Edits to a Minibinder for a HEPN Domain-Containing Protein

The starting design is a 90-residue minibinder, modelled against a HEPN domain-containing protein, or possibly one domain of it.

Target sequence: MTDTAERAIGEAESWLVSAKDKLGMAENDEAAAIVCCSLAIHAIIRANDAISLKFLRVKATRHDDAPAIFSKLLQQGKLGSENRRFIRLLQKAMSDKSGADYGKKAFHYSEAKKYVEDAEEFVAAVKSLVK

Starting binder sequence: SSSDDEEKAELADIKDKLKSLLNNFQRMQEMGVSKEEPEDLGDGMLTDMVKEASSKKLKKYVAKAKKAIMKFLKDPSPANLKEAQDLINQ

The predicted pose of the binder on its target:
């Protein structure tokens, strides 16, 4: 199926809406906190797919490459230096993806809240970058 | 004991995170990303991992891995990469 930066960012926004909805349950429900983190991580990853599609005309075949690809685009001056702060978010999201998706690690409300806040900032930044 | 099982689970999580981080650094090197980027990222994230580890034993393990990974980042040779990988896989 053909993928585009516009499709990827639209899907990232849908993941983010779901993460925000789940966050409302996460304060008193540990399973909801884990799911919330998983949804936010998917939003981050899908937003980064939009970056790859826009600037490299390819979808990364492995999401493990996301922090390195983002770093290279920053170095090339394509993303604006203010977006350097997201490299750590991408690396953290890649490191947490398996634990969140498979329930391998406990995630608490504070982590879920932070992930939703960071995902919202990242998705907004990517929307601006891929226009 | 239950506490031993929890420490084993934490160790496994730490190993996965260290492997993920080292893999990213290798990909940055392959892509020609300047050394300042992985060095800054590594110092920050690995320092936090040492602080967050729940026991002295785990803090010592992460600190050893940090030293080897940072050595690789400052001097990216096959020997330094292997040393970092071996420490993570202990």
């Amino acid at each position: 199926m053909t993928d585009t930066a516009e499709r990827a960012i639209g899907e990232a926004e849908s993941w983010l809406v779901s993460a925000k909805d789940k966050l409302g349950m996460a304060e008193n429900d540990e399973a909801a906190a884990i799911v919330c983190c998983s949804l936010a991580i998917h939003a981050i990853i899908r937003a980064n797919d939009a970056i790859s599609l826009k600037f490299l005309r390819v979808k990364a075949t492995r999401h493990d490459d996301a922090p390195a690809i983002f770093s290279k685009l920053l170095q090339q001056g394509k993303l604006g230096s203010e977006n350097r702060r997201f490299i750590r978010l991408l690396q953290k999201a890649m490191s947490d993806k398996s634990g969140a998706d498979y329930g391998k690690k406990a995630f608490h409300y504070s982590e879920a809240k932070k992930y939703v806040e960071d995902a919202e900032e990242f998705v907004a930044a990517v929307k601006s970058l891929v226009k | 004991s239950s506490s031993d099982d929890e420490e084993k689970a934490e160790l496994a999580d730490i190993k996965d995170k260290l492997k993920s981080l080292l893999n990213n650094f290798q990909r940055m090197q392959e892509m020609g990303v300047s050394k300042e980027e992985p060095e800054d990222l590594g110092d920050g994230m690995l320092t936090d991992m040492v602080k967050e580890a729940s026991s002295k034993k785990l803090k010592k393990y992460v600190a050893k891995a940090k030293k080897a990974i940072m050595k690789f980042l400052k001097d990216p040779s096959p020997a330094n990469l292997k040393e970092a990988q071996d420490l993570i896989n202990q």

The binder lays two helices and their connecting loop across a mostly helical site. On its first helix, Lys17 pairs with target Asp96, Ser20 and Asn24 hydrogen-bond to target Gln91, and Met28 and Met31 rest on target Ala68. The loop meets target Lys72 and Gln75. On the second helix, Glu37 and Asp40 pair with target Arg84, while Leu41 and Met45 lie against target Arg88 and Gln91.

Every structure and change in binding described here comes from computation, with nothing measured. Each variant is made from the running best and compared with it. Edits are always in the binder, and the residues they contact belong to the target.

Variant 1. Problem: Do Lys17Arg and Met31Asn make a better binder? Solution: No, a far worse one is predicted. Lys17, on the first helix, pairs with Asp96, and Met31 covers Ala68 and Ile69, but the variant has no reliable placement. Arginine keeps the charge, whereas asparagine gives up a nonpolar surface. That makes Met31Asn a suspect, though neither edit is tested alone.

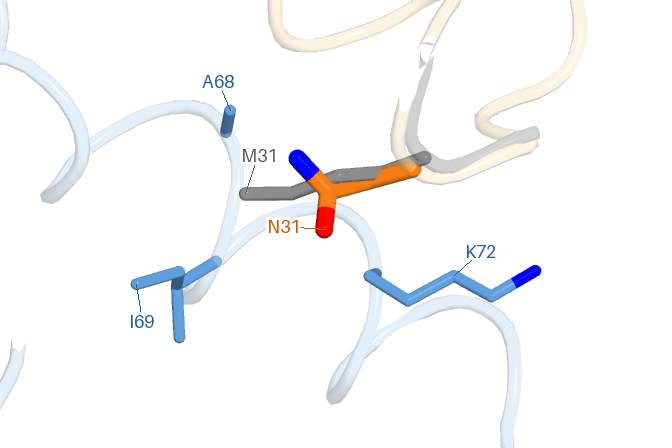
Met31Asn near target Ala68, Ile69 and Lys72, with the old side chain gray, the new one orange and target residues blue. Dashes in these pictures mark polar contacts in a single prediction; some don't hold up in repeat predictions, and the text doesn't count them.

Variant 2. Problem: Are Leu21Val and Leu41Phe harmful or helpful? Solution: Harmful, the prediction says. Both leucines lie against Gln91, one from each helix. The shorter valine makes no lasting contact, and the phenylalanine only grazes Gln91 and leaves Arg88. Binder Asn24 also loses Gln91, suggesting that the new shapes fit this area poorly.

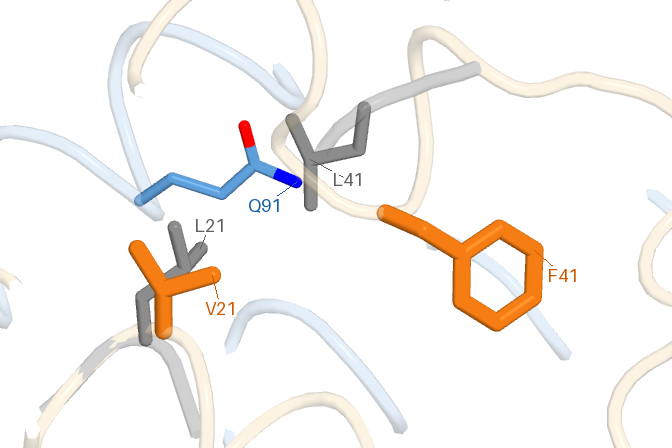
Leu21Val and Leu41Phe near target Gln91, with the old binder laid onto the new pose.

Variant 3. Problem: Weaker or stronger: the binder with Glu37Trp and Met45Tyr? Solution: Stronger, as computed. On the second helix, Trp37 gives up glutamate's salt bridge but still lies against Arg84 and Ile87, adds Leu74, and both touches and hydrogen-bonds to Gln75. Tyr45 keeps methionine's contacts with Arg88, Gln91 and Lys92 and adds a hydrogen bond to Ser95. Broad rings with a polar group plausibly suit this mixed surface. Both edits enter the running best.

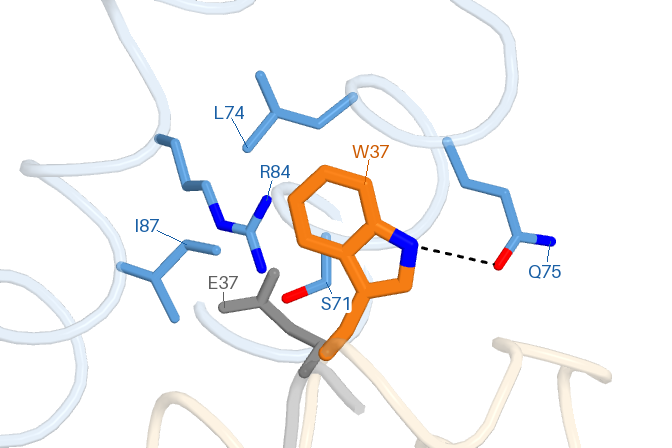
Glu37Trp among target Ser71, Leu74, Gln75, Arg84 and Ile87.

Variant 4. Problem: Does Asn24Met improve the binder? Solution: No, it is predicted to be far worse. Asn24, on the first helix, hydrogen-bonds to the backbone of Asp64 and Ala68. Methionine touches Pro67 and Gln91 but cannot replace those bonds, and binder Lys17 loses its salt bridge to Asp96. In this setting, the packing seems not to repay the polar losses.

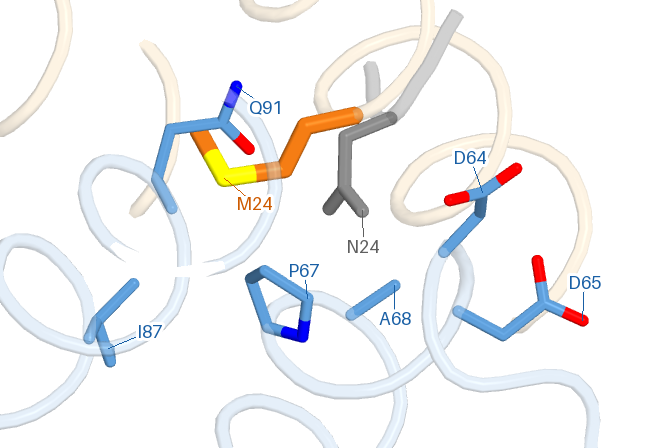
Asn24Met beside target Asp64, Pro67, Ala68 and Gln91.

Variant 5. Problem: Are Leu21Met and Glu36Lys harmful or helpful? Solution: Very harmful, by prediction. Met21 only brushes Gln91, where leucine sat firmly. On the second helix, Glu36 has a faint contact with Arg84, and lysine, whose charge would repel it, has no stable partner. Binder Ser20 and Asn24 also lose hydrogen bonds, and either edit could be responsible.

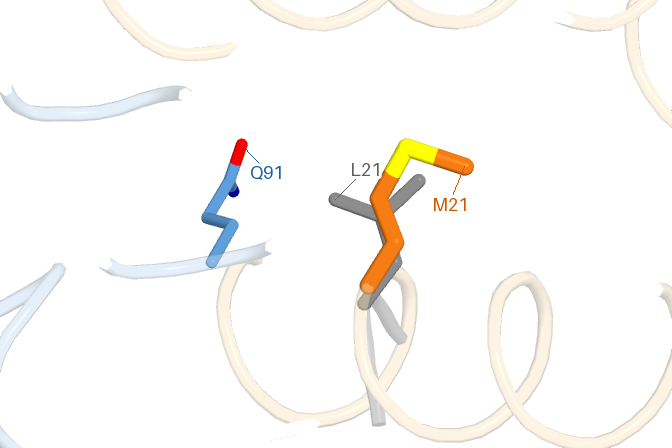
Leu21Met next to target Gln91.

Variant 6. Problem: Weaker or stronger: the binder with Lys17Asn? Solution: Weaker, in the prediction. Lysine pairs with Asp96 but also sits near the like charge of Lys105. Asparagine drops both interactions and hydrogen-bonds to Ser95, while binder Tyr45 loses its own bond to that serine. Here the exchange seems to cost more than it returns.

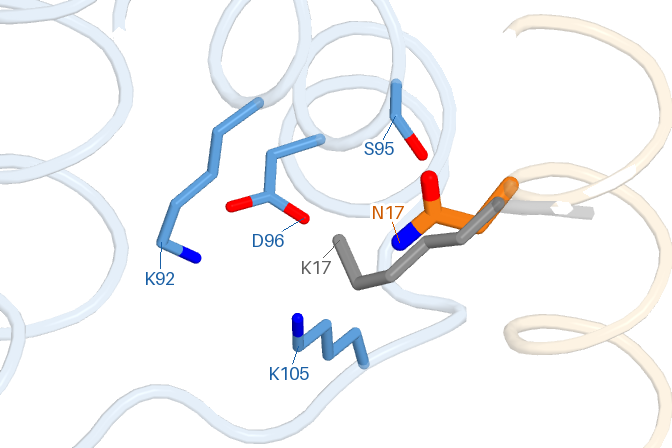
Lys17Asn near target Lys92, Ser95, Asp96 and Lys105.

Variant 7. Problem: Does Leu41Arg make this a better binder? Solution: No, a far worse one is expected. Leu41 rests on Ile87 and Arg88, whereas the arginine variant cannot be placed with confidence. A likely reason is that it brings positive charge to a nonpolar contact flanked by target arginines.

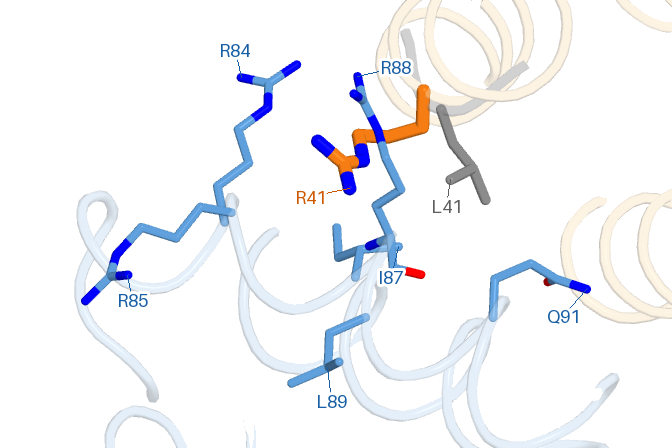
Leu41Arg near target Arg84, Ile87 and Arg88, with the variant laid onto the earlier pose.

Variant 8. Problem: Are Ser34Gln and Trp37Ser harmful or helpful? Solution: Very harmful, the model suggests. Ser34 in the loop and Trp37 both hydrogen-bond to Gln75, and the variant has no dependable pose. Serine cannot span Leu74 to Ile87 as tryptophan does, and glutamine may be too long for the loop's bond. Their effects cannot be separated.

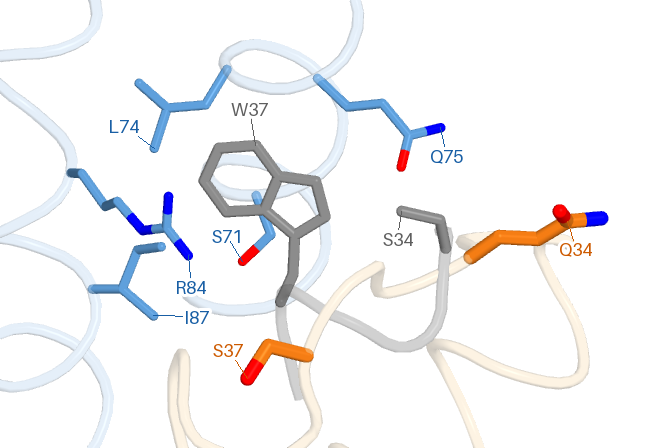
Ser34Gln and Trp37Ser near target Leu74, Gln75 and Ile87, with the variant laid onto the earlier pose.

Variant 9. Problem: Weaker or stronger: the binder with Leu41Ala? Solution: Much weaker, as predicted. Alanine still touches Ile87 but no longer reaches Arg88, and binder Trp37 loses its hydrogen bond to Gln75. Since arginine also fares badly here, the position appears to need both nonpolar character and enough bulk.

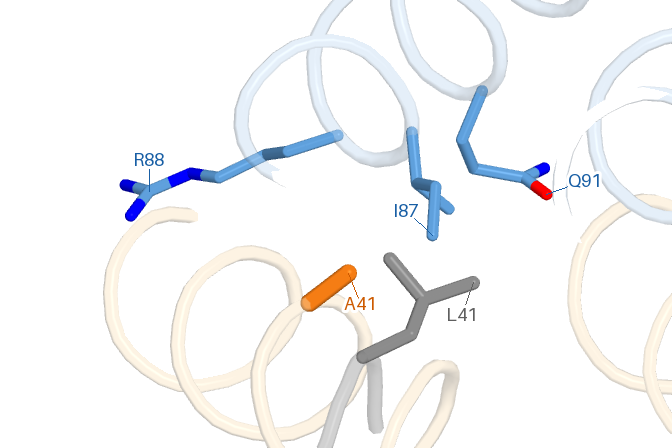
Leu41Ala facing target Ile87, Arg88 and Gln91.

Variant 10. Problem: Does Leu21Phe give a better binder? Solution: No, the computed result is far worse. The ring lies against Gln91 as leucine does, but hydrogen bonds disappear elsewhere: binder Ser20 to Gln91, Asn24 to Ala68 and Gly32 to Gln75. The extra bulk may shift the first helix and loop without gaining a new partner.

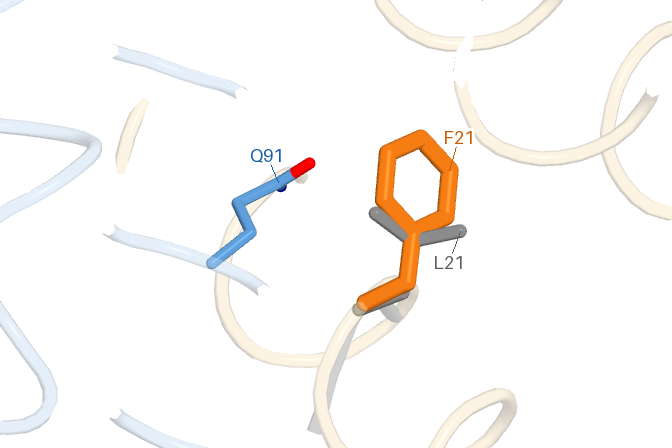
Leu21Phe against target Gln91.

Variant 11. Problem: Are Asp13Pro and Ser20Ala harmful or helpful? Solution: Harmful, as modelled. Asp13 forms a salt bridge with Lys105, though it also lies near the negative Asp96. Proline holds no contact and may distort the first helix. Ala20 lacks the hydroxyl for serine's bond to Gln91 and merely skims Gln91 and Ser95. Either loss could matter.

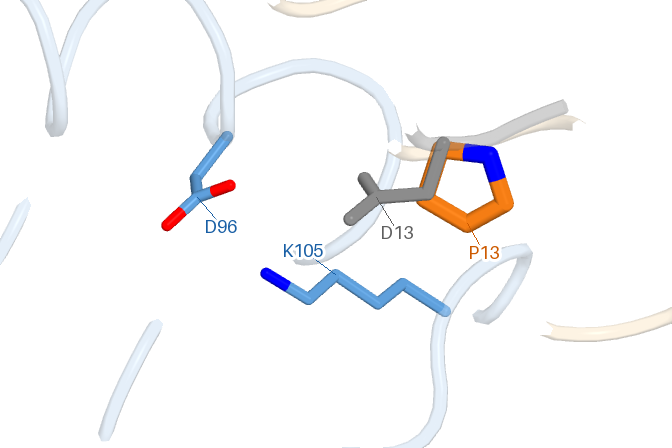
Asp13Pro near target Asp96 and Lys105.

Variant 12. Problem: Weaker or stronger: the binder with Trp37Glu? Solution: Weaker, by computation. Restoring glutamate recovers the salt bridge to Arg84 and keeps Ile87, but abandons Leu74 and Gln75. This reversal isolates one edit from variant 3 and shows that tryptophan contributes to the predicted gain. Its broad coverage apparently outweighs the charge pair.

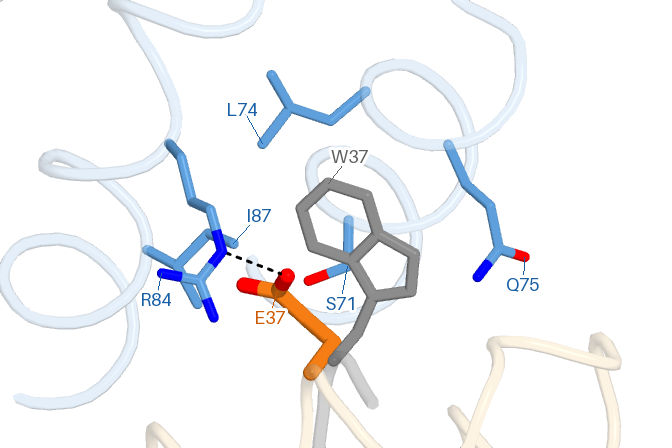
Trp37Glu among target Leu74, Gln75, Arg84 and Ile87.

Variant 13. Problem: Does Arg27Lys make this a better binder? Solution: Yes, it is predicted to. On the first helix, arginine leans on Asp65, while lysine touches both Asp65 and Ala68. The slimmer side chain may settle closer while keeping a positive charge near the aspartate, although so small a contact change explains little. Lys27 joins the running best.

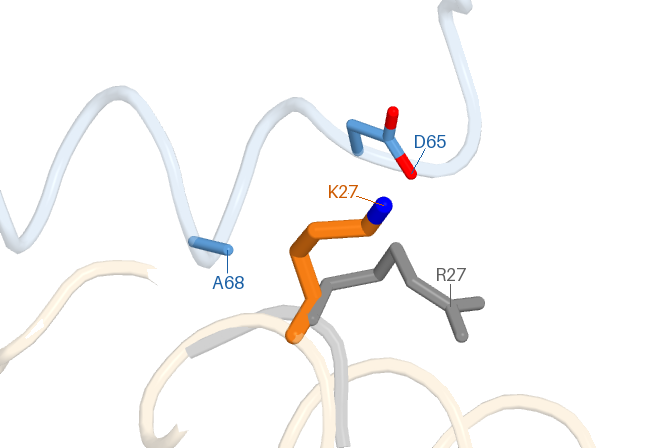
Arg27Lys beside target Asp65 and Ala68.

Variant 14. Problem: Are Lys17Asn and Tyr45Met harmful or helpful? Solution: Very harmful, according to the prediction. Lys17 pairs with Asp96 and touches Ser95, to which Tyr45 hydrogen-bonds, and no trustworthy pose emerges for the variant. Removing the charge and the hydroxyl together may leave this end of the interface poorly anchored.

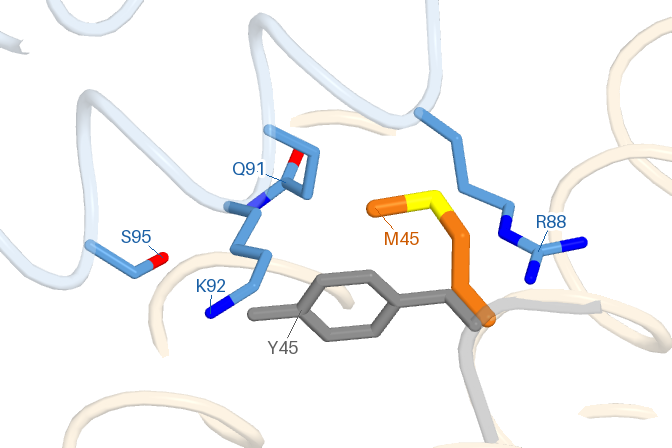
Tyr45Met near target Arg88, Gln91, Lys92 and Ser95, with the variant laid onto the earlier pose.

Variant 15. Problem: Weaker or stronger: the binder with Met31Phe and Leu41Tyr? Solution: Weaker, the model indicates. Phe31 keeps methionine's packing on Ala68, Ile69 and Lys72 but loses the backbone hydrogen bond to Lys72. Tyr41 adds Gln91 to leucine's contacts, yet binder Trp37 loses Ile87 and Ser34 loses a bond to Gln75. One or both rings may displace their neighbors.

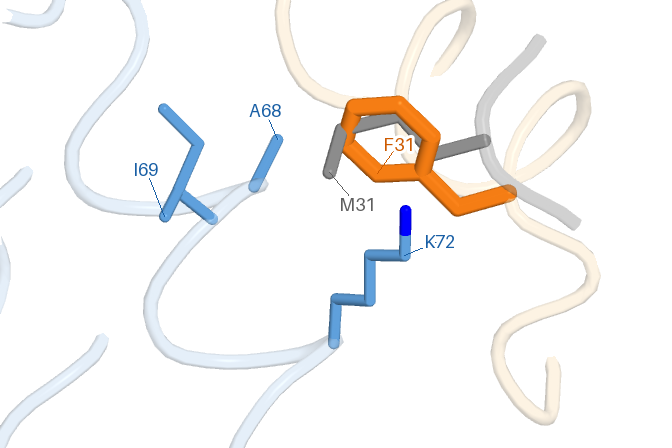
Met31Phe against target Ala68, Ile69 and Lys72.

Variant 16. Problem: Do Met31Ala and Val33Phe improve the binder? Solution: No, the prediction is far worse. Met31 and the loop's Val33 both lie against Lys72, and the variant's placement is uncertain. Alanine probably leaves Ala68 and Ile69 uncovered, while phenylalanine may crowd the loop. Neither can be blamed alone.

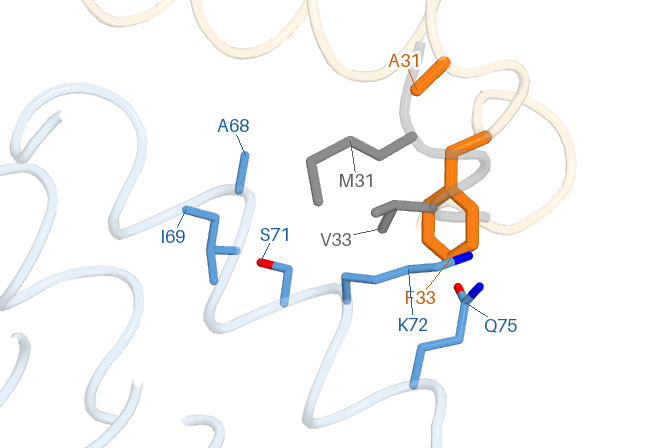
Met31Ala and Val33Phe near target Ala68, Ile69 and Lys72, with the variant laid onto the earlier pose.

Variant 17. Problem: Are Leu21Glu and Met28Gln harmful or helpful? Solution: Very harmful, as computed. Leu21 rests on Gln91, and Met28 on Pro67 and Ala68, but the variant finds no convincing pose. Both edits put polar groups into the first helix's nonpolar face, where shedding water would probably be costly.

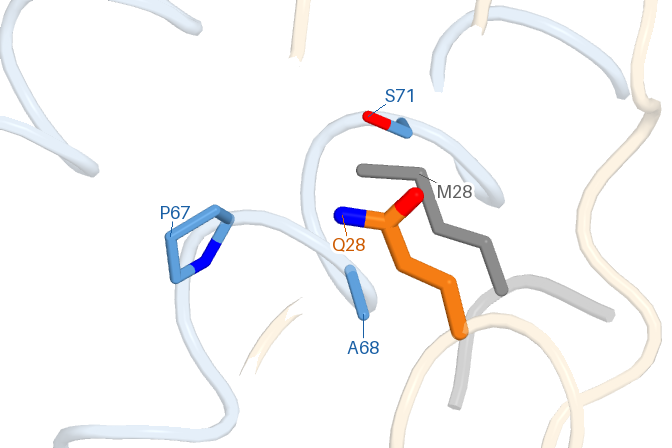
Met28Gln near target Pro67, Ala68 and Ser71.

Variant 18. Problem: Weaker or stronger: the binder with Lys17Asn and Asn24Met? Solution: Stronger, in the prediction, although each edit alone was unfavorable earlier. Asn17 leaves Ser95, Asp96 and the repulsive Lys105 to hydrogen-bond with Arg88 and Gln91. Met24 trades asparagine's bonds to the target backbone for packing on Ile87 and Gln91, keeping Pro67. Binder Lys27 gains a salt bridge to Asp65. The first helix seems to reseat so that the edits complement each other, though Lys27, absent from those earlier tests, may also matter. Both edits enter the running best.

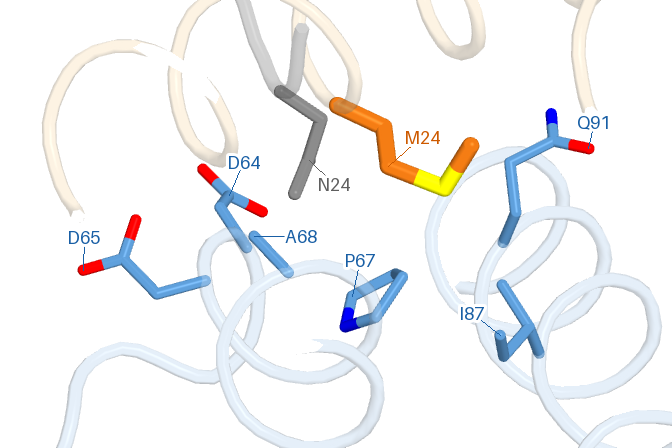
Asn24Met among target Asp64, Pro67, Ala68, Ile87 and Gln91.

Variant 19. Problem: Do Asp40Lys and Tyr45Met make a better binder? Solution: No, a far worse one is predicted. On the second helix, Asp40 only grazes Arg84, but lysine puts a like charge beside it. Met45 keeps Arg88 and adds Gln91, yet loses tyrosine's hydrogen bond to the Arg88 backbone. Binder Asn17 also loses its bond to Arg88. Repulsion and lost bonds may both contribute, despite a new salt bridge from binder Asp48 to Arg88.

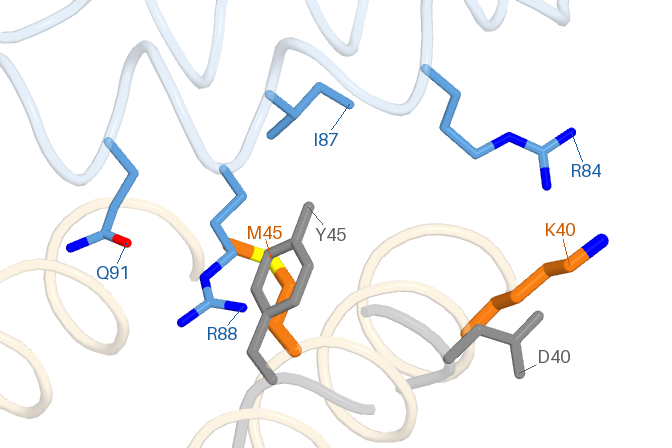
Asp40Lys and Tyr45Met near target Arg84, Ile87, Arg88 and Gln91.

The best design overall is variant 18, which carries Lys17Asn, Asn24Met, Arg27Lys, Glu37Trp and Met45Tyr. It is predicted to bind far better than the starting design, and its interface is modelled with confidence.

Final binder sequence: SSSDDEEKAELADIKDNLKSLLNMFQKMQEMGVSKEWPEDLGDGYLTDMVKEASSKKLKKYVAKAKKAIMKFLKDPSPANLKEAQDLINQ

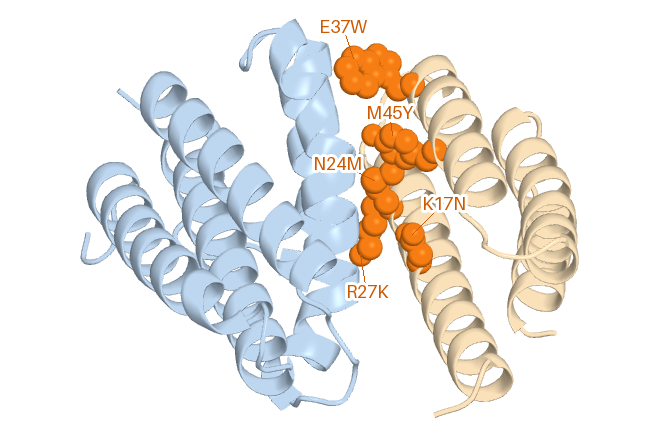
The whole final complex, with the target pale blue, the binder pale orange and side chains that differ from the start as orange spheres.

For this target, the predictions favor a nonpolar center with polar contacts around it. Binder Trp37 supplies a broad ring over target Ser71, Leu74 and Gln75. Medium-sized leucines suit binder positions 21 and 41, against target Gln91 and Ile87. Flexible methionines at 28 and 31 cover target Ala68 and its neighbors, though they are only ever edited in pairs with other positions. Met24 is favored in company with Asn17 and Lys27, and lysine is preferred to arginine beside target Asp65.

The favored design also keeps binder Asp13 paired with target Lys105, small hydroxyl side chains at 20 and 34 for target Gln91 and Gln75, and Tyr45 bonded to the backbone of target Arg88. The predictions discourage positive charge facing target Arg84 and Arg88, smaller or aromatic replacements for the two leucines, and polar substitutions at 21, 28 and 31. They also warn against judging positions 17 and 24 separately, since the preferred side chain at each appears to depend on the rest of the helix.